Mutating a nanobody against uracil-DNA glycosylase

The target is uracil-DNA glycosylase from Anaerotignum: MDHLTQLCARLQEAASASPYAEKKLVFGDGCQNPRLMMIGEAPGGDEEKQGRPFVGKAGKNLSAFLETIGLQREEIYISNVVKLRPTKESPKTGKAVNRPPSKDEIAIFLPFLQEEFKVVNPQWIVTLTP

The starting binder is a nanobody, numbered sequentially like the target: QVQLQESGGGLVQAGGSLRLTCALSERTFYLESMGWFRQPPGKEREFVASLSRSDGSTHYTDSVKGRFTISRDNAENTLYLQMNSLKTEDTAVYYCAAAYFPGSIEEKGYAYWGQGTQVTVSS

The predicted pose of the binder on its target:
Amino acid sequence: MDHLTQLCARLQEAASASPYAEKKLVFGDGCQNPRLMMIGEAPGGDEEKQGRPFVGKAGKNLSAFLETIGLQREEIYISNVVKLRPTKESPKTGKAVNRPPSKDEIAIFLPFLQEEFKVVNPQWIVTLTP
Amino acid sequence: QVQLQESGGGLVQAGGSLRLTCALSERTFYLESMGWFRQPPGKEREFVASLSRSDGSTHYTDSVKGRFTISRDNAENTLYLQMNSLKTEDTAVYYCAAAYFPGSIEEKGYAYWGQGTQVTVSS
């Protein structure tokens, strides 16, 4: 197993023994040692279903951006700070909808993100939200 | 890199006290949960105590409640386990551990581990 796969497996195993055991984790994907690592805030519903970052509406925006700068998705690494979908109950429908991650959720995942940076080893990093 | 280093183990008579120390690296210090586990001779490693960074809450296995206290010193990046009223059943290798997520009492929830320090309680 390479270092990234081992790192992700470690987080997934830890989550299974935590209050987040029922949450699906969505890890980053892409090439190793990329010129560019792109980091969003958290996965949404489509990302949770597909198990991949940036495959819903944000993924369409990412594709447009990459075309503008002449890069393919396979040439970069894409991830989120928070690796699980933050949800709240819609007051209108009672169904789960996306929310921004809380400060506590960000704090929980930041140490993992720092290790992810080291393992992926990008030349440049771009954050896609706040 | 994440590192944890235990110290303070040794030989002690039943009824005595011992304080274990775990030096935390800066990255381990920011993880959400710190814990102590122990492995008695010939047995599987078992949970002893944990401390949550965000709210300061603690959890103890039943056999050590009232006798053991987990604490941390933010200024020195150090985790402690104060062990009082020691019993021969407390004899074990003690491990310091750190976890990303709160509330874990299971070994698999802990991602980083120290090397262990031997505690032997004689009658």

All structures and mutation effects described here come from computation, not from experiment.

1. Q: Binder residue Y100, in the CDR3 loop, rests against the target's L11, P111 and F112. What does Y100W do? A: The modelled interface improves, and the mutation enters the running best. W100 lies against target R10, L11, A14 and F112, and its larger ring probably covers this mostly nonpolar helical surface more fully. Nearby, binder P102 reaches target Y20, and binder A111 trades its packing against target R10 for a backbone hydrogen bond. Binder R27 loses contact with target K118.

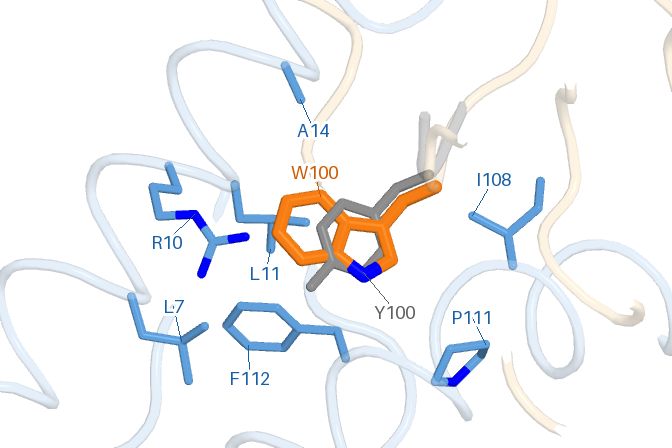
Y100W, with the old side chain in gray, the new one in orange, and target residues including R10, L11, A14 and F112 in blue. Dashes in these pictures mark polar contacts in a single prediction; a bond that most other predictions lack is treated as absent in the text.

2. Q: Binder P102 touches target P19 and Y20, both in a loop. How does P102Y fare? A: It is computed to be highly unfavorable. The binder can no longer be placed reliably, so there are no new contacts to read. Proline may hold CDR3 in a useful bend, or the site may lack room for tyrosine.

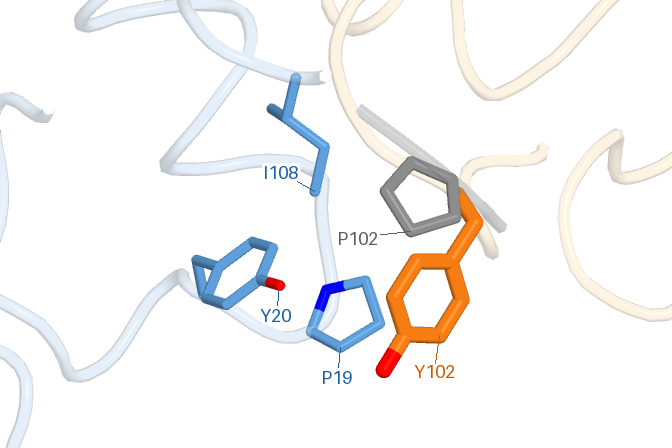
P102Y beside target P19, Y20 and I108.

3. Q: Binder F101 sits among target L11, A14, A15, S18, Y20, I108 and F109, while binder G109 only grazes target A14 and A17. What follows from combining F101Y and G109Q? A: The modelled interface deteriorates sharply, leaving no dependable arrangement of the two chains. A hydroxyl could be costly to bury in the largely hydrophobic pocket, and glutamine could crowd the target helix, but this step cannot separate the two effects.

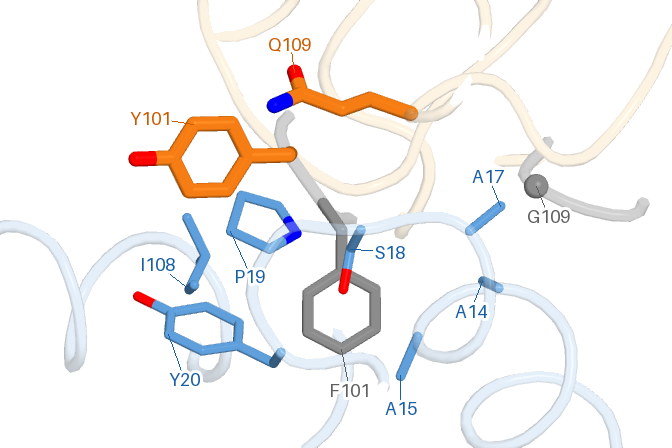
F101Y and G109Q with target residues including A14, A15, A17, Y20 and I108.

4. Q: Binder A111, late in CDR3, makes a backbone hydrogen bond to target R10. What is the effect of A111Y? A: The change is computed to be favorable and joins W100 in the running best. Y111 lies against target L7, R10 and E115, suggesting that the ring fills space between the helices that alanine cannot reach. Binder R27 also gains a hydrogen bond to target Q114, while binder P102 loses touch with target P19.

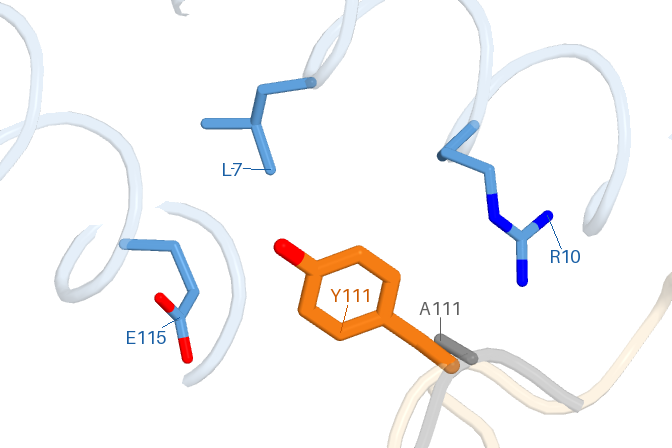
A111Y with target L7, R10 and E115.

5. Q: Binder G109 makes only glancing contact with target A14 and A17. What happens with G109R? A: There is a large deterioration in the modelled interface, and the binder's position becomes uncertain. Glycine may be needed because it fits close to the helix or permits an unusual backbone shape. Either reading also fits the variant carrying G109Q.

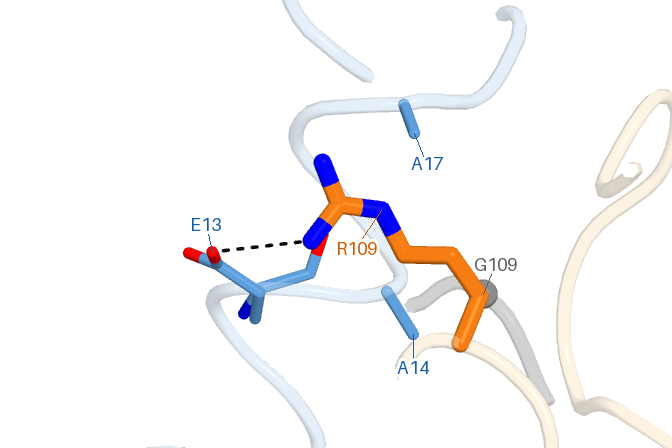
G109R near target E13, A14 and A17.

6. Q: Binder Y110 hydrogen-bonds through its backbone to target R10, and binder Y111 contacts target L7, R10 and E115. How do Y110N and Y111N fare together? A: The pair is computed to be very unfavorable, and no trustworthy model of the complex emerges. Small, polar asparagines probably cannot replace the packing of aromatic rings, whether against the target or within the binder, though the share of each mutation is unknown.

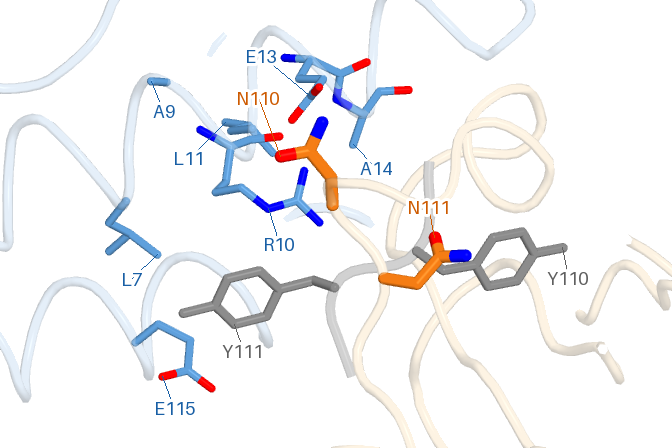
Y110N and Y111N laid onto the earlier design's pose, with target residues including L7, R10 and E115.

7. Q: In the running best, binder W100 touches target L7, R10, L11, A14, P111 and F112. With binder Y111 present, what does the reversal W100Y do? A: The modelled interface deteriorates greatly. Tyrosine keeps target L11, P111 and F112 but gives up L7, R10 and A14, and the hydrogen bond from binder R27 to target Q114 disappears. The broad tryptophan ring appears to matter even with another aromatic residue close by.

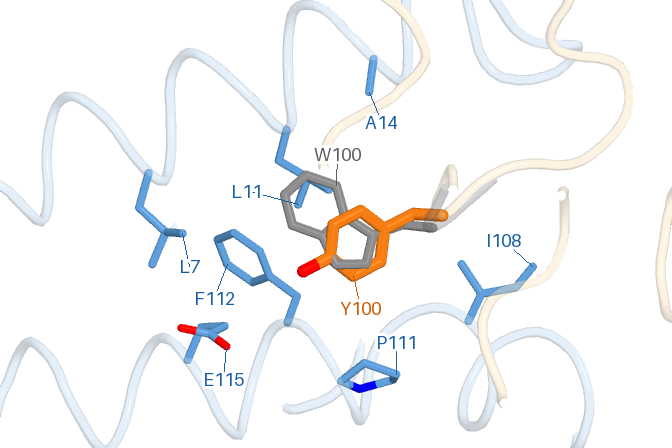
W100Y among target residues including L7, L11, A14, P111 and F112.

8. Q: Binder P102 now leans on target Y20. What comes of P102M? A: The result is computed to be strongly unfavorable, with no reliable placement of the binder. Flexible methionine fares like aromatic tyrosine, which suggests that this position depends more on proline's compact shape or constrained backbone than on hydrophobicity alone.

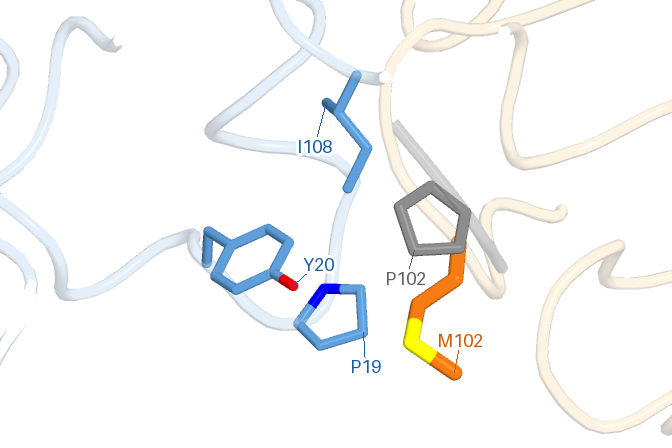
P102M beside target P19, Y20 and I108.

9. Q: Binder Y110 has its backbone bond to target R10, and binder Y111 meets target L7, R10 and E115. What if Y110N is paired with Y111A? A: The modelled interface deteriorates severely, and the docking is too uncertain to interpret. Alanine presumably surrenders the packing gained in step 4. Because Y110N again has a partner mutation, its own cost cannot be isolated.

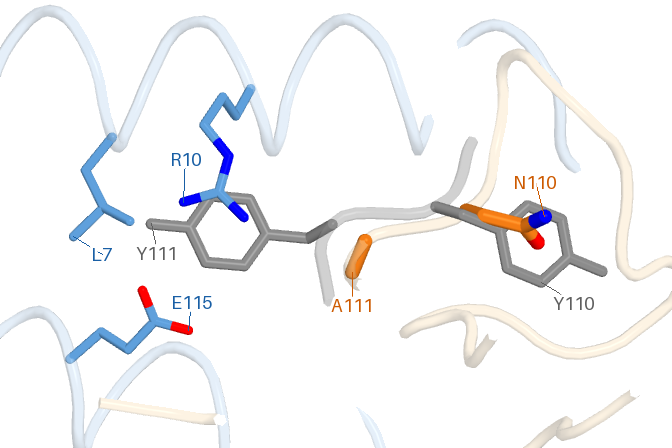
Y110N and Y111A with target L7, R10 and E115.

10. Q: Binder Y111 touches the target's nonpolar L7, positive R10 and negative E115. How does this mixed site respond to Y111E? A: Glutamate is computed to be far less favorable, and the complex has no clear predicted geometry. Loss of the ring is a likely cause, perhaps compounded by placing a negative charge near target E115.

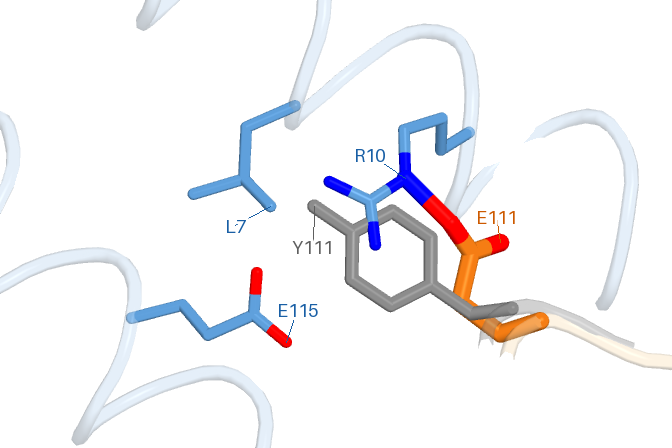
Y111E with target L7, R10 and E115.

11. Q: Y111F removes just the hydroxyl from the binder tyrosine that meets target L7, R10 and E115. What is the outcome? A: The modelled interface deteriorates by a wide margin. F111 touches the same target residues, while elsewhere binder S104 loses a hydrogen bond to the backbone of target A17. The hydroxyl seems to matter, possibly because it suits the charged neighbors, but the contacts do not explain so large an effect.

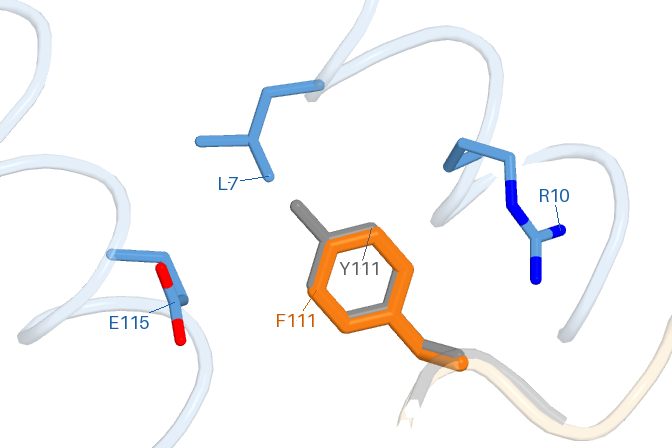
Y111F with target L7, R10 and E115.

12. Q: In CDR1, binder L31 touches target P111 and binder E32 touches target I108. What do L31F and E32Q do together? A: The modelled interface improves, and the running best takes on both mutations. F31 stays against target P111, and Q32 reaches target A107 as well as I108. Binder F29 gains contact with target Q114, and binder P102 with target I108, although the hydrogen bonds from binder R27 and S104 are lost. An aromatic ring may sit well on proline, and a neutral amide may suit this nonpolar patch better than a charge, but neither mutation can be credited alone.

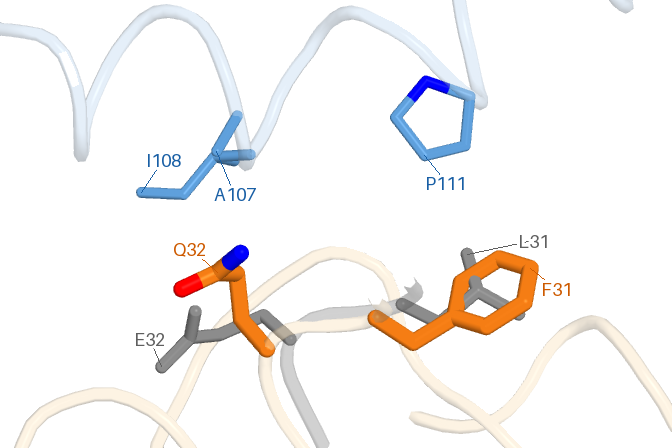
L31F and E32Q with target A107, I108 and P111.

13. Q: With CDR1 altered, binder Y111 still lies against target L7, R10 and E115. What does Y111E do in this setting? A: It is again computed to be highly unfavorable. This time the contacts can be read: E111 forms a salt bridge with target R10 but leaves L7 and E115. Binder W100 also loses target L7, binder Y110 loses its backbone bond to target R10, and binder Y112 parts from target E115. The salt bridge apparently cannot repay the loss of the ring and the contacts around it.

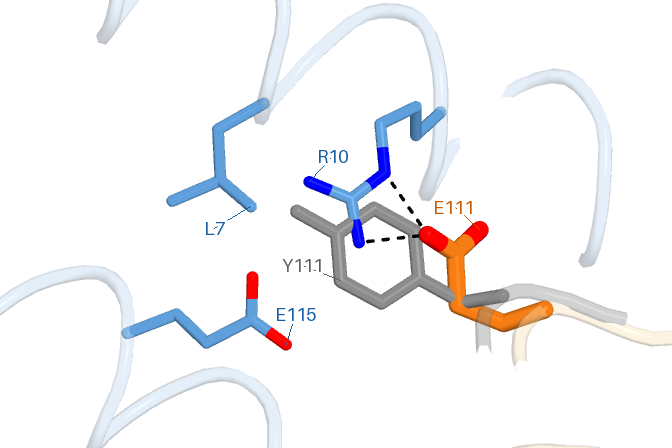
Y111E beside target L7, R10 and E115.

14. Q: Binder R53, in CDR2, has no lasting contact with the target, while binder K108, in CDR3, lies along target E13 and A17. What results from R53S with K108R? A: The modelled interface is essentially unchanged, so neither mutation is carried forward. S53 likewise makes no consistent contact. R108 keeps the lysine's partners and adds hydrogen bonds from its own backbone to target R10 and to the backbone of target E13, while binder E26 gains one to target Q114. These bonds may be worth little, or R53S may offset them.

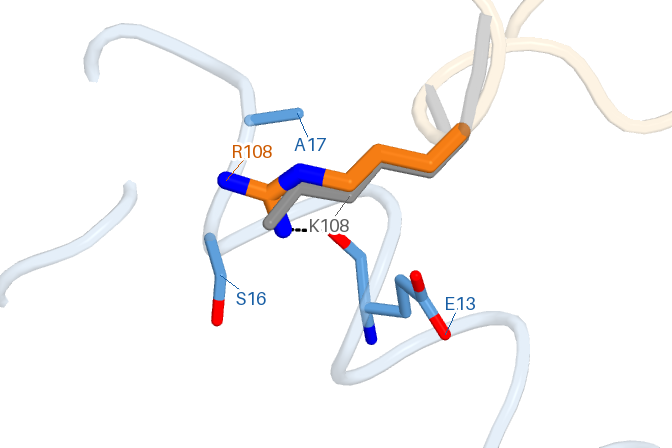
K108R with target E13, S16 and A17.

15. Q: Binder W100 spans target L7, R10, L11, A14, P111 and F112. How does W100P fare? A: The modelled interface deteriorates steeply. P100 touches only target L11 and A14. Binder Y111 picks up target L11, but binder Y112 loses its packing against target E115. As with tyrosine, the smaller side chain probably leaves too much of the patch uncovered, and proline may also distort the loop.

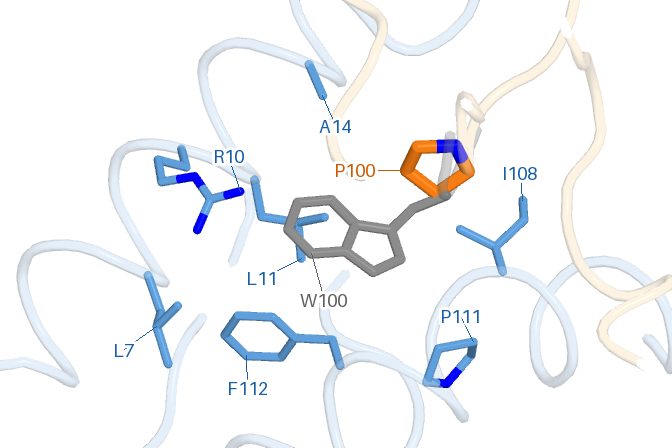
W100P among target residues including L7, R10, L11, A14, P111 and F112.

The best design overall carries L31F, E32Q, Y100W and A111Y. Its interface is predicted with confidence and is computed to be far more favorable than that of the starting nanobody.

Its sequence is: QVQLQESGGGLVQAGGSLRLTCALSERTFYFQSMGWFRQPPGKEREFVASLSRSDGSTHYTDSVKGRFTISRDNAENTLYLQMNSLKTEDTAVYYCAAAWFPGSIEEKGYYYWGQGTQVTVSS

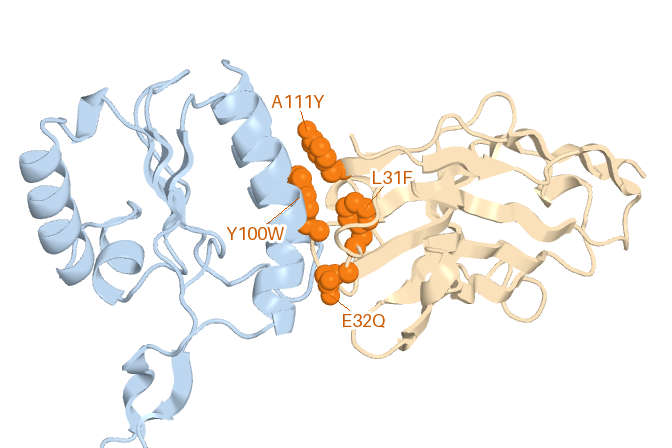
The whole final complex, with the target in pale blue, the binder in pale orange and the side chains that differ from the start as orange spheres.

What does this target want from a binder? The predictions favor aromatic CDR3 side chains spread across its largely nonpolar helical face. Tryptophan is preferred at binder position 100, covering target L7, R10, L11, A14, P111 and F112. Tyrosine, hydroxyl included, is preferred at binder position 111, against target L7, R10 and E115. Binder F101 fills the neighboring pocket, and binder Y110 and Y112 supply hydrogen bonds to target R10 and E115 respectively, though none of these three is tested alone. In CDR1, the predictions favor aromatic F31 and neutral Q32 as a pair, facing target A107, I108 and P111.

The predictions also favor keeping binder P102 and G109, which probably give the loop its shape and close fit. They argue against long or bulky side chains at those two positions, against smaller residues at position 100, and against replacing binder Y111, even with a glutamate that can form a salt bridge.